Researcher: The binder covers a strand and an adjacent helical surface of a DUF2487 domain-containing protein from Alkalicoccus urumqiensis.

The target is: MGQEVQQMKWKEKDAAMYLAEKEYVDTAVIPLMPVTAGKDMQDVVKSGEFIRYFTEYLERQYAGRVYLFPAFTYIKTKQVPEEQLKHWQELLREEGFNHFLFITSDASWRRTSADSFGELFWIPAFSVENMEVQELAKTMEQQVQQLVPLMMDMWQSEEK

The starting minibinder, 94 residues long, is: HKKIKKAKADLSLMHKKGNKQFYGVQFTTIYDDDDGEEKEEIRFPSLVIIPEDDGLNVSLWDRPDVLKEMELDKNMSIDEIAEEVKKVLIKIYN

This is the structural model for those sequences.
């Protein structure tokens, strides 16, 4: 009683459990991560490292209902690959995912039409490089807590 | 006893749904630790600020008693809201 619920990440064992319990895991968490090797590389790497930690803590808090997918990665340009992301969403929706959390620090996504696909969340990144493990965990858990009302609103909405 | 030397509250738009905009809060403080070393601490209070037609909806779901101390008005700018939030958060964390 009070057992910890199994996390669902991009691992073979987790996928097997997901396939056995598809009706309970209805939410896809998809990190959106830009890539560049130009002058902005350090900022982009910082943001990517932050988003990786943030989404891992997010999945940990909602273990049993969410599946953490690999990052949707793309070359940073003036445009975001909105159509490719919509295709991911369409295919995963056919498999039974009803809710989509797209998590990013790339503000370029704010210019897209969020109404046409899942929920977009823009999280300001901070440097994690020099944080002690306990401080990092506490800070990440606090930041995930800010999304809780938004996620509850998403899940309380009618799925149809 | 940590004494805050500087504090800043930053509101960041983190989500949009319909006509609603959802702002999260980053609260940053500067203080001297027990050894006299200057330290920075970054916190994310359980505050989400949502401008609506009839006012500001403020979610602080682990400390609802604190909401009474915030004097927020829908006509305030984001910067004015950040300043009021900073004032209240200093009281909580000092």
């Amino acid at each position: 009683m009070g057992q910890e619920v199994q996390q669902m990440k991009w691992k073979e064992k987790d996928a097997a459990m997901y396939l056995a319990e598809k009706e309970y895991v209805d939410t896809a968490v998809i990190p959106l991560m830009p890539v560049t090797a130009g002058k902005d590389m350090q900022d982009v790497v910082k943001s990517g490292e932050f988003i990786r930690y943030f989404t891992e803590y997010l999945e940990r808090q909602y273990a049993g209902r969410v599946y953490l997918f690999p990052a949707f990665t793309y070359i940073k340009t003036k445009q975001v690959p909105e159509e490719q992301l919509k295709h991911w969403q369409e295919l995963l929706r056919e498999e039974g995912f009803n809710h989509f959390l797209f998590i990013t620090s790339d503000a370029s996504w704010r210019r897209t039409s969020a109404d046409s696909f899942g929920e977009l969340f823009w999280i300001p990144a901070f440097s994690v490089e020099n944080m002690e493990v306990q401080e990092l965990a506490k800070t990440m858990e606090q930041q995930v807590q800010q999304l809780v009302p938004l996620m509850m609103d998403m899940w309380q909405s009618e799925e149809k | 006893h940590k004494k805050i030397k500087k504090a800043k509250a930053d509101l960041s738009l983190m989500h949009k749904k319909g006509n609603k905009q959802f702002y999260g809060v980053q609260f940053t403080t500067i203080y001297d630790d027990d050894d006299g070393e200057e330290k920075e601490e970054i916190r994310f209070p359980s505050l989400v600020i949502i401008p609506e037609d009839d006012g500001l909806n403020v979610s602080l779901w682990d400390r609802p008693d604190v909401l009474k101390e915030m004097e927020l008005d829908k006509n305030m700018s984001i910067d004015e809201i950040a300043e009021e939030v900073k004032k209240v958060l200093i009281k909580i964390y000092n």

Modeller: Every structure and outcome here is computed, with no binder made or measured. The binder's first strand meets the target's strand around Trp122, while its other strands and a loop face the helix bearing Gln146, Pro149 and Leu150. Each round modifies the incumbent, the best design so far.

Researcher: Met14Ile + Lys16Pro + Phe44Trp is predicted to bind about as well as the starting design. True or false?

Modeller: False; predicted binding is far worse, with no reliable placement. In the binder's first strand, Met14 hydrogen-bonds backbone to backbone with target Trp122, which Lys16 also touches. Loop residue Phe44 lies against target Phe126 and the helix. Proline may disrupt the strand, or tryptophan crowd the loop, but the effects are inseparable.

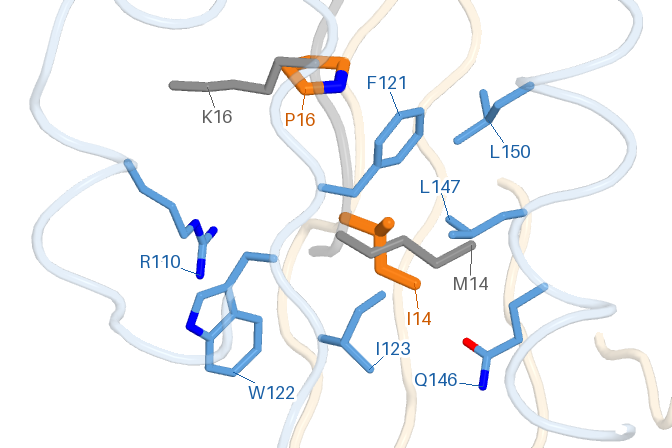
Met14Ile + Lys16Pro near target Trp122, Gln146 and Leu150, with old side chains gray, new ones orange and target residues blue. Each close-up shows one of several predicted models, with close polar atoms joined by dashes; the text goes by what most predictions agree on, which may be fewer bonds.

Researcher: Is the target expected to be held less tightly after Leu13Ile + His15Trp + Val25Phe?

Modeller: Yes, much less tightly, and the binder shifts. In its first strand, Ile13 trades the backbone hydrogen bond to target Arg110 for contacts around Phe121 and Ile123. Trp15 keeps most of histidine's partners but loses the bond to target Leu120. In the second strand, Phe25 loses valine's backbone bond to target Gln146.

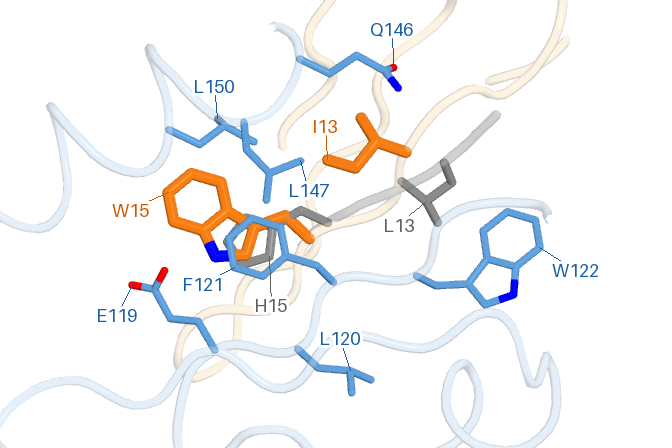
His15Trp + Leu13Ile beside target Glu119, Phe121 and Gln146.

Researcher: Is Phe22Tyr + Phe44Gln a worse binder in the predictions?

Modeller: Yes, far worse, and no dependable complex emerges. The binder's Phe22, in the second strand, covers target Leu150, while Phe44 spans Phe126, Thr139 and the helix glutamines. Glutamine at 44 removes a broad aromatic face, a plausible cost, though Tyr22's hydroxyl could also matter.

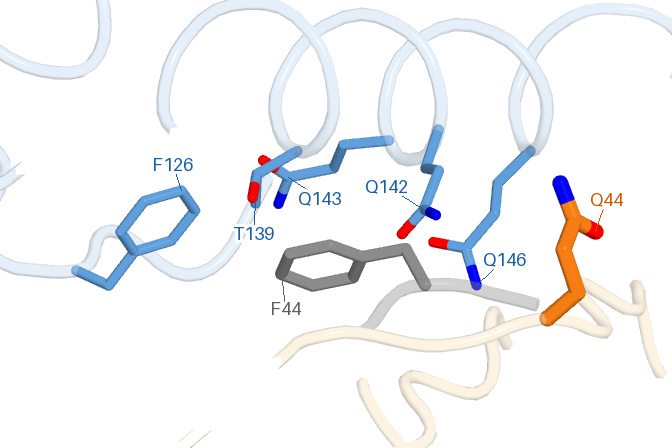
Phe44Gln overlaid on the incumbent's pose, near target Phe126, Gln142 and Gln146.

Researcher: What does Leu13Phe + Ile42Leu do to predicted binding?

Modeller: It weakens it. The binder moves, and Phe13 meets target Gln146, Leu147 and Leu150 instead of Arg110. In the third strand, Leu42 loses isoleucine's faint contact with target Phe126 and Thr139. The new hydrophobic contacts apparently fail to repay the rearrangement.

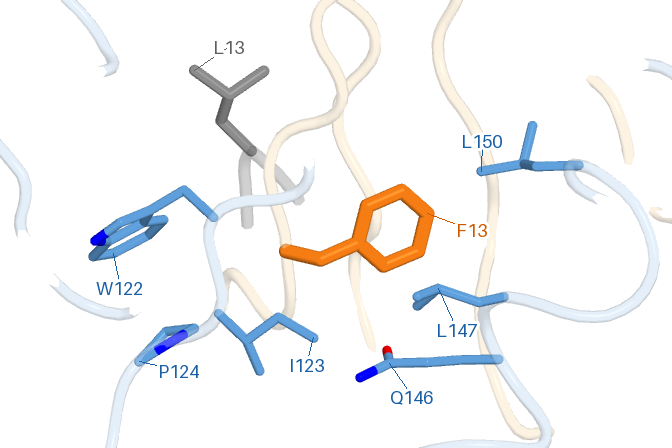
Leu13Phe near target Gln146, Leu147 and Leu150, with the old binder overlaid on the new pose.

Researcher: Phe22Leu + Phe44Leu should bind about as well as the incumbent. True or false?

Modeller: False; it is predicted to bind far worse and has no trustworthy pose. Leucine is hydrophobic but smaller and not flat, so the binder may need a ring over target Leu150, beside Phe126, or both.

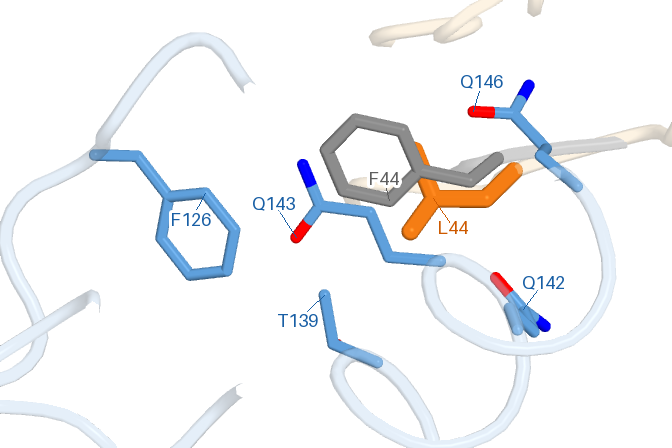
Phe44Leu superimposed on the incumbent's pose, beside target Phe126, Gln143 and Gln146.

Researcher: Does Asp10Glu + Phe44Tyr + Arg63Gly loosen the modelled grip?

Modeller: No, it tightens it, and this becomes the incumbent. The binder's Tyr44 keeps a ring against target Phe126, Gln142, Gln143 and Gln146. Gly63, in a loop, grazes target Val148 and Pro149, where arginine had no lasting contact. First-strand position 10 stays uninvolved. Binder Lys20 gains a salt bridge to target Asp153, and Phe22 reaches Pro149. Glycine may permit a closer approach, but no single replacement can claim the gain.

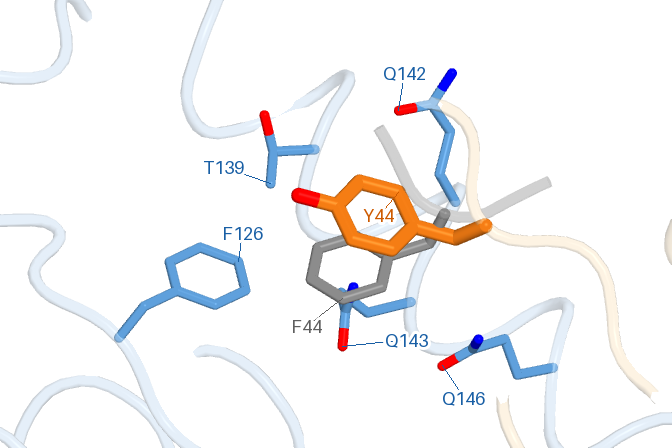
Phe44Tyr beside target Phe126, Gln142, Gln143 and Gln146.

Researcher: Is Pro45Leu + Gly63Leu predicted to be worse than this incumbent?

Modeller: Yes, far worse. Binder loop position 45 loses its backbone hydrogen bond to target Gln146. Leu63 presses against target Gln145 and Val148, while binder Pro64 loses Val148. Proline may have held its loop in shape, and bulk at 63 may displace its neighbour.

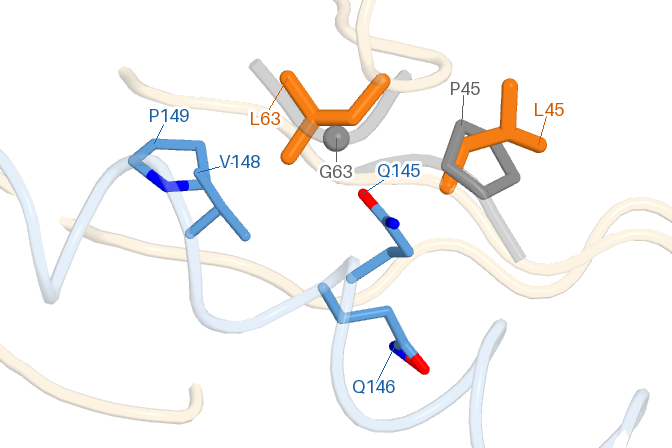
Gly63Leu + Pro45Leu facing target Gln145, Gln146 and Val148.

Researcher: What is the expected effect of Leu13Val + Met14Arg + Val25Leu?

Modeller: Binding weakens greatly. The binder's Arg14 only brushes target Trp122, losing methionine's backbone pairing and its contacts with Ile123 and Gln146. Val13 exchanges the bond to target Arg110 for contact with Ile123, while Leu25 preserves the backbone bond to Gln146. A charge probably suits methionine's largely hydrophobic site poorly.

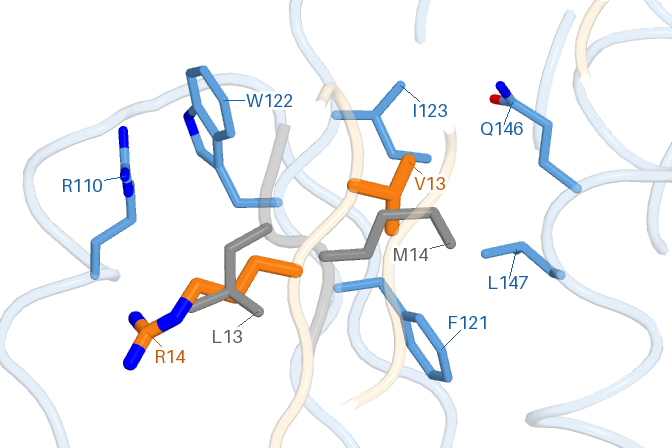
Met14Arg + Leu13Val near target Arg110, Trp122 and Ile123.

Researcher: Lys20Arg + Phe22Trp + Ser46Tyr leaves predicted binding about equal. True or false?

Modeller: False; it is far worse. In the binder's second strand, Arg20 loses the salt bridge to target Asp153 despite keeping the charge, and Trp22 retains Leu150 but not Pro149 or Asp153. In the fourth strand, Tyr46 touches target Pro149 but gives up serine's hydrogen bond to Gln146. Larger side chains may hold the binder off the helix.

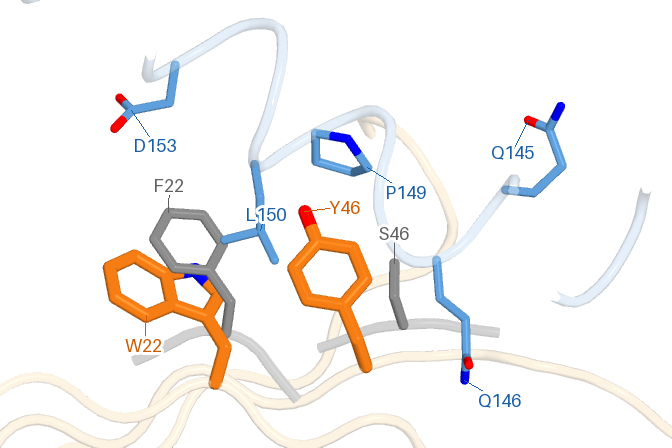
Phe22Trp + Ser46Tyr against target Gln146, Pro149 and Leu150.

Researcher: Will modelled binding be less tight after Leu13Phe + Ser46Asn + Pro64Asn?

Modeller: Yes, less tight. The binder's Phe13 rests against target Arg110 and Trp122 without the former backbone bond. Asn46 still hydrogen-bonds to the backbone of target Gln146, but Asn64 only skims Val148, where proline sat firmly. Losing that nonpolar loop contact may contribute.

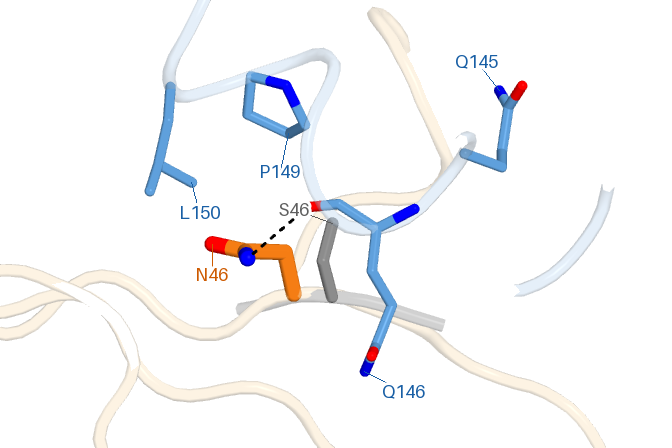
Ser46Asn near target Gln146 and Pro149.

Researcher: Is Ser12Ala + Leu13Glu + Ser46Ala expected to be worse?

Modeller: Yes, far worse, with no convincing bound arrangement. In the incumbent, Ser12 touches target Pro124, Leu13's backbone bonds to Arg110, and Ser46 bonds to Gln146. The replacements remove hydroxyls and add a charge to the first strand; without a pose, contacts cannot identify the cause.

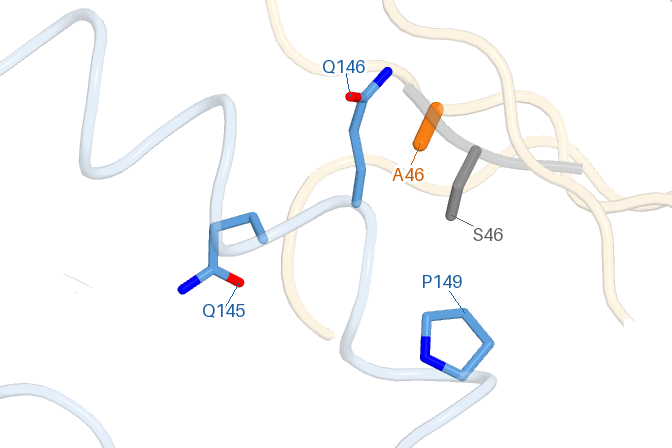
Ser46Ala placed on the incumbent's pose, near target Gln146 and Pro149.

Researcher: What does His15Ala + Ser46Ala do to the prediction?

Modeller: It strengthens binding, and both replacements carry forward. The binder's Ala15 sheds histidine's hydrogen bonds to target Gly118, Glu119 and Leu120 but keeps touching Leu150. Ala46 also loses its hydrogen bond, nestling against target Gln146 and Pro149. Meanwhile binder Met14 gains side contacts with target Phe121 and Trp122, and Lys17 reaches Leu150. Small side chains seem to allow a closer fit worth more than those bonds. Ser46Ala alone is therefore unlikely to explain the previous round.

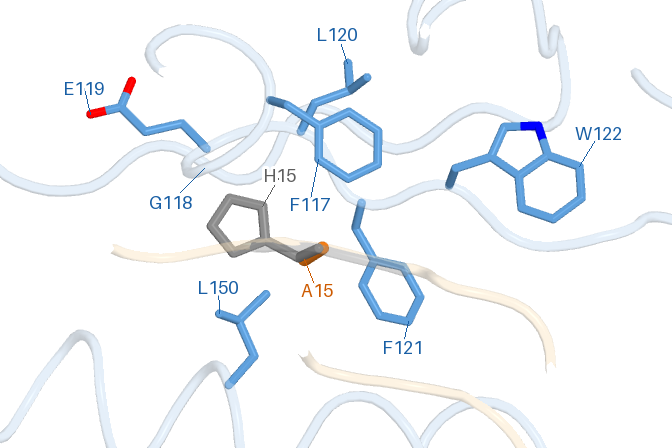
His15Ala beside target Glu119, Phe121 and Leu150.

Researcher: Leu72Phe + Asn75Asp matches the new incumbent in predicted binding. True or false?

Modeller: True, about equal, and the incumbent stays. Binder position 72, in the sixth strand, and 75, in a loop, have no persistent target contact before or after, which probably explains it.

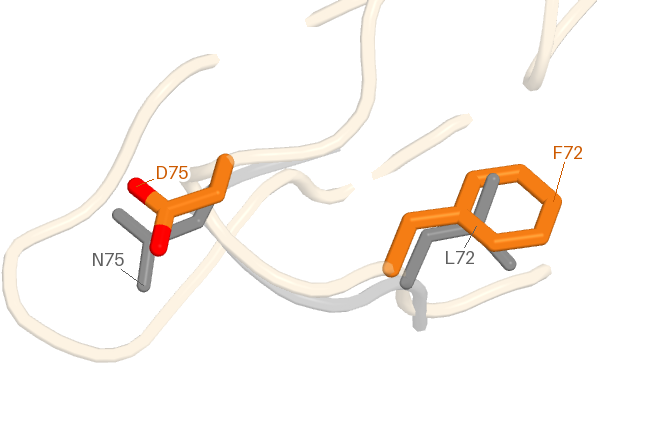
Leu72Phe + Asn75Asp, with no target residue near enough to show.

Researcher: Should the target be held less tightly after Leu13Glu + Trp61Phe?

Modeller: Yes, the prediction is weaker. Binder position 13 only grazes target Arg110 and Trp122 either way. In the fifth strand, Phe61 keeps target Pro149 but loses Met152, and binder Val48 also leaves Pro149. The smaller ring may cover too little helix, although glutamate could contribute.

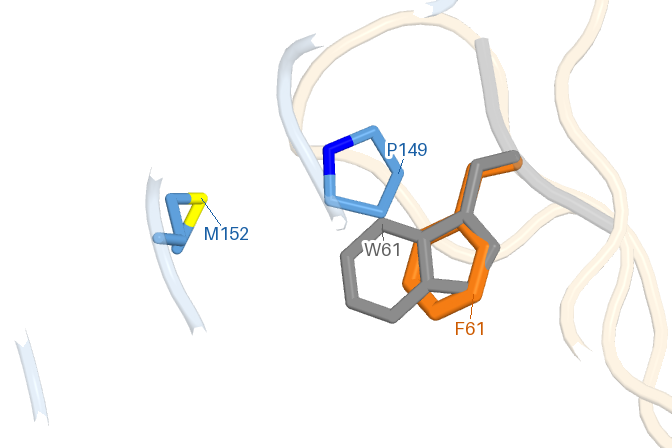
Trp61Phe facing target Pro149 and Met152.

Researcher: Is Lys20Phe + Gly63Ala worse in the model?

Modeller: Yes, far worse. The binder's Phe20 cannot form lysine's salt bridge with target Asp153, and Lys17 loses some contact there too. Ala63 meets target Val148 while Pro64 loses it, as happened with leucine at 63. Even a methyl group may be intrusive.

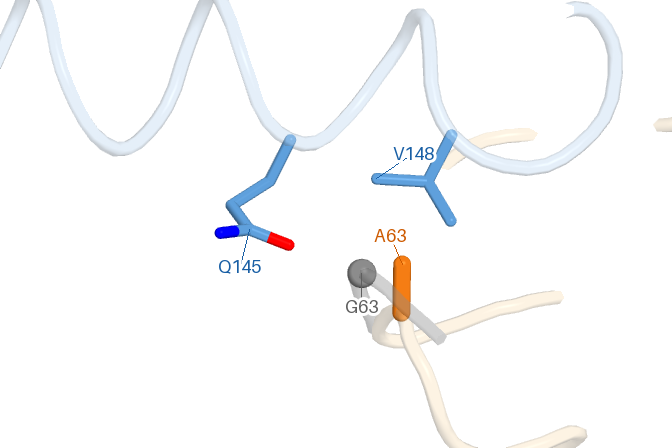
Gly63Ala near target Gln145 and Val148.

Researcher: What does Phe22Pro + Gly63Arg + Pro64Met do to computed binding?

Modeller: It weakens it greatly, leaving no credible placement. Proline at binder position 22 removes the ring covering target Pro149, Leu150 and Asp153, and may distort the strand. The other replacements remodel the glycine-proline loop beside target Val148.

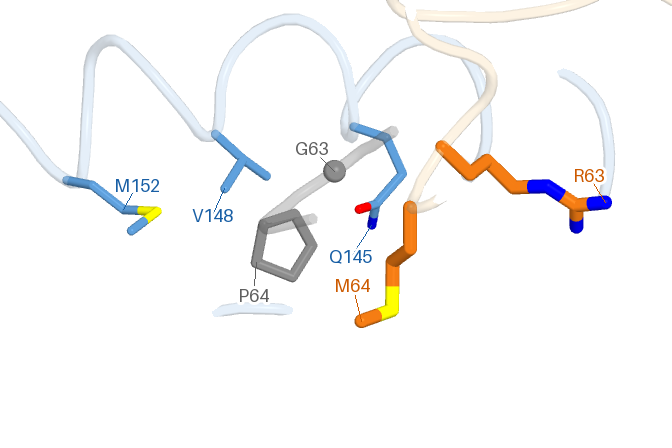
Pro64Met + Gly63Arg overlaid on the incumbent's pose, near target Gln145, Val148 and Met152.

Researcher: Gly24Asn + Gly63Ala is expected to bind about as well as the incumbent. True or false?

Modeller: False; it is predicted to be far worse. In the binder's second strand, glycine only brushed target Gln146, whereas Asn24 hydrogen-bonds to it and touches Pro124. Ala63 again meets target Val148. Yet binder Met14 loses contact with target Trp122 and Gln146, and Ala15 with Leu150, suggesting that added bulk disturbs the fit.

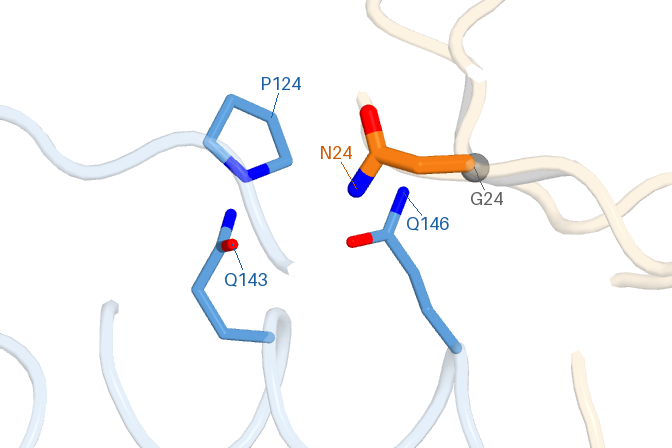
Gly24Asn beside target Pro124, Gln143 and Gln146.

Researcher: Which design comes out best?

Modeller: The one carrying Asp10Glu + His15Ala + Phe44Tyr + Ser46Ala + Arg63Gly, predicted to bind far better than the start, with a confidently modelled interface.

Its sequence is: HKKIKKAKAELSLMAKKGNKQFYGVQFTTIYDDDDGEEKEEIRYPALVIIPEDDGLNVSLWDGPDVLKEMELDKNMSIDEIAEEVKKVLIKIYN

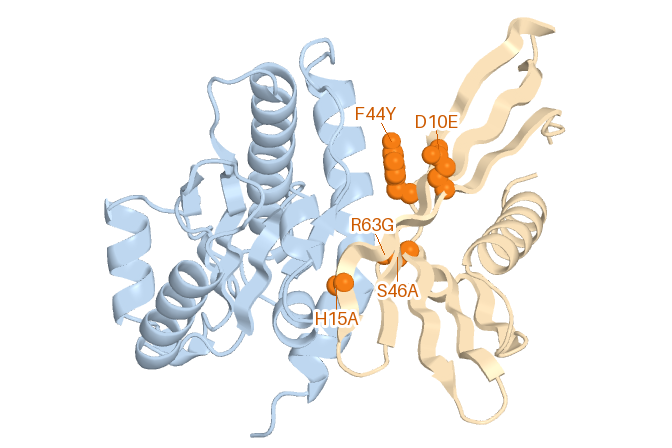
The final complex, target pale blue and binder pale orange, with side chains that differ from the start as orange spheres.

Researcher: What does this target want from a binder?

Modeller: The predictions favor backbone pairing with target Trp122 through binder Met14, whose flexible, nonpolar side chain lies among Phe121, Trp122 and Ile123. Along the target helix, they favor aromatic binder residues: Tyr44 against the glutamines, Phe22 over Pro149 and Leu150, and Trp61 over Pro149 and Met152. Binder Val25 and Pro45 supply backbone bonds to target Gln146, Pro64 covers Val148, and Lys17 and Lys20 complement Asp153.

Between these anchors, they favor small binder residues: alanine at 15 and 46, and glycine at 24 and 63. They disfavor proline in the contacting strands, charge at 14, loss of the aromatic rings and bulk at those tight positions, even when it adds a contact. Because replacements come in groups, each individual preference remains an inference.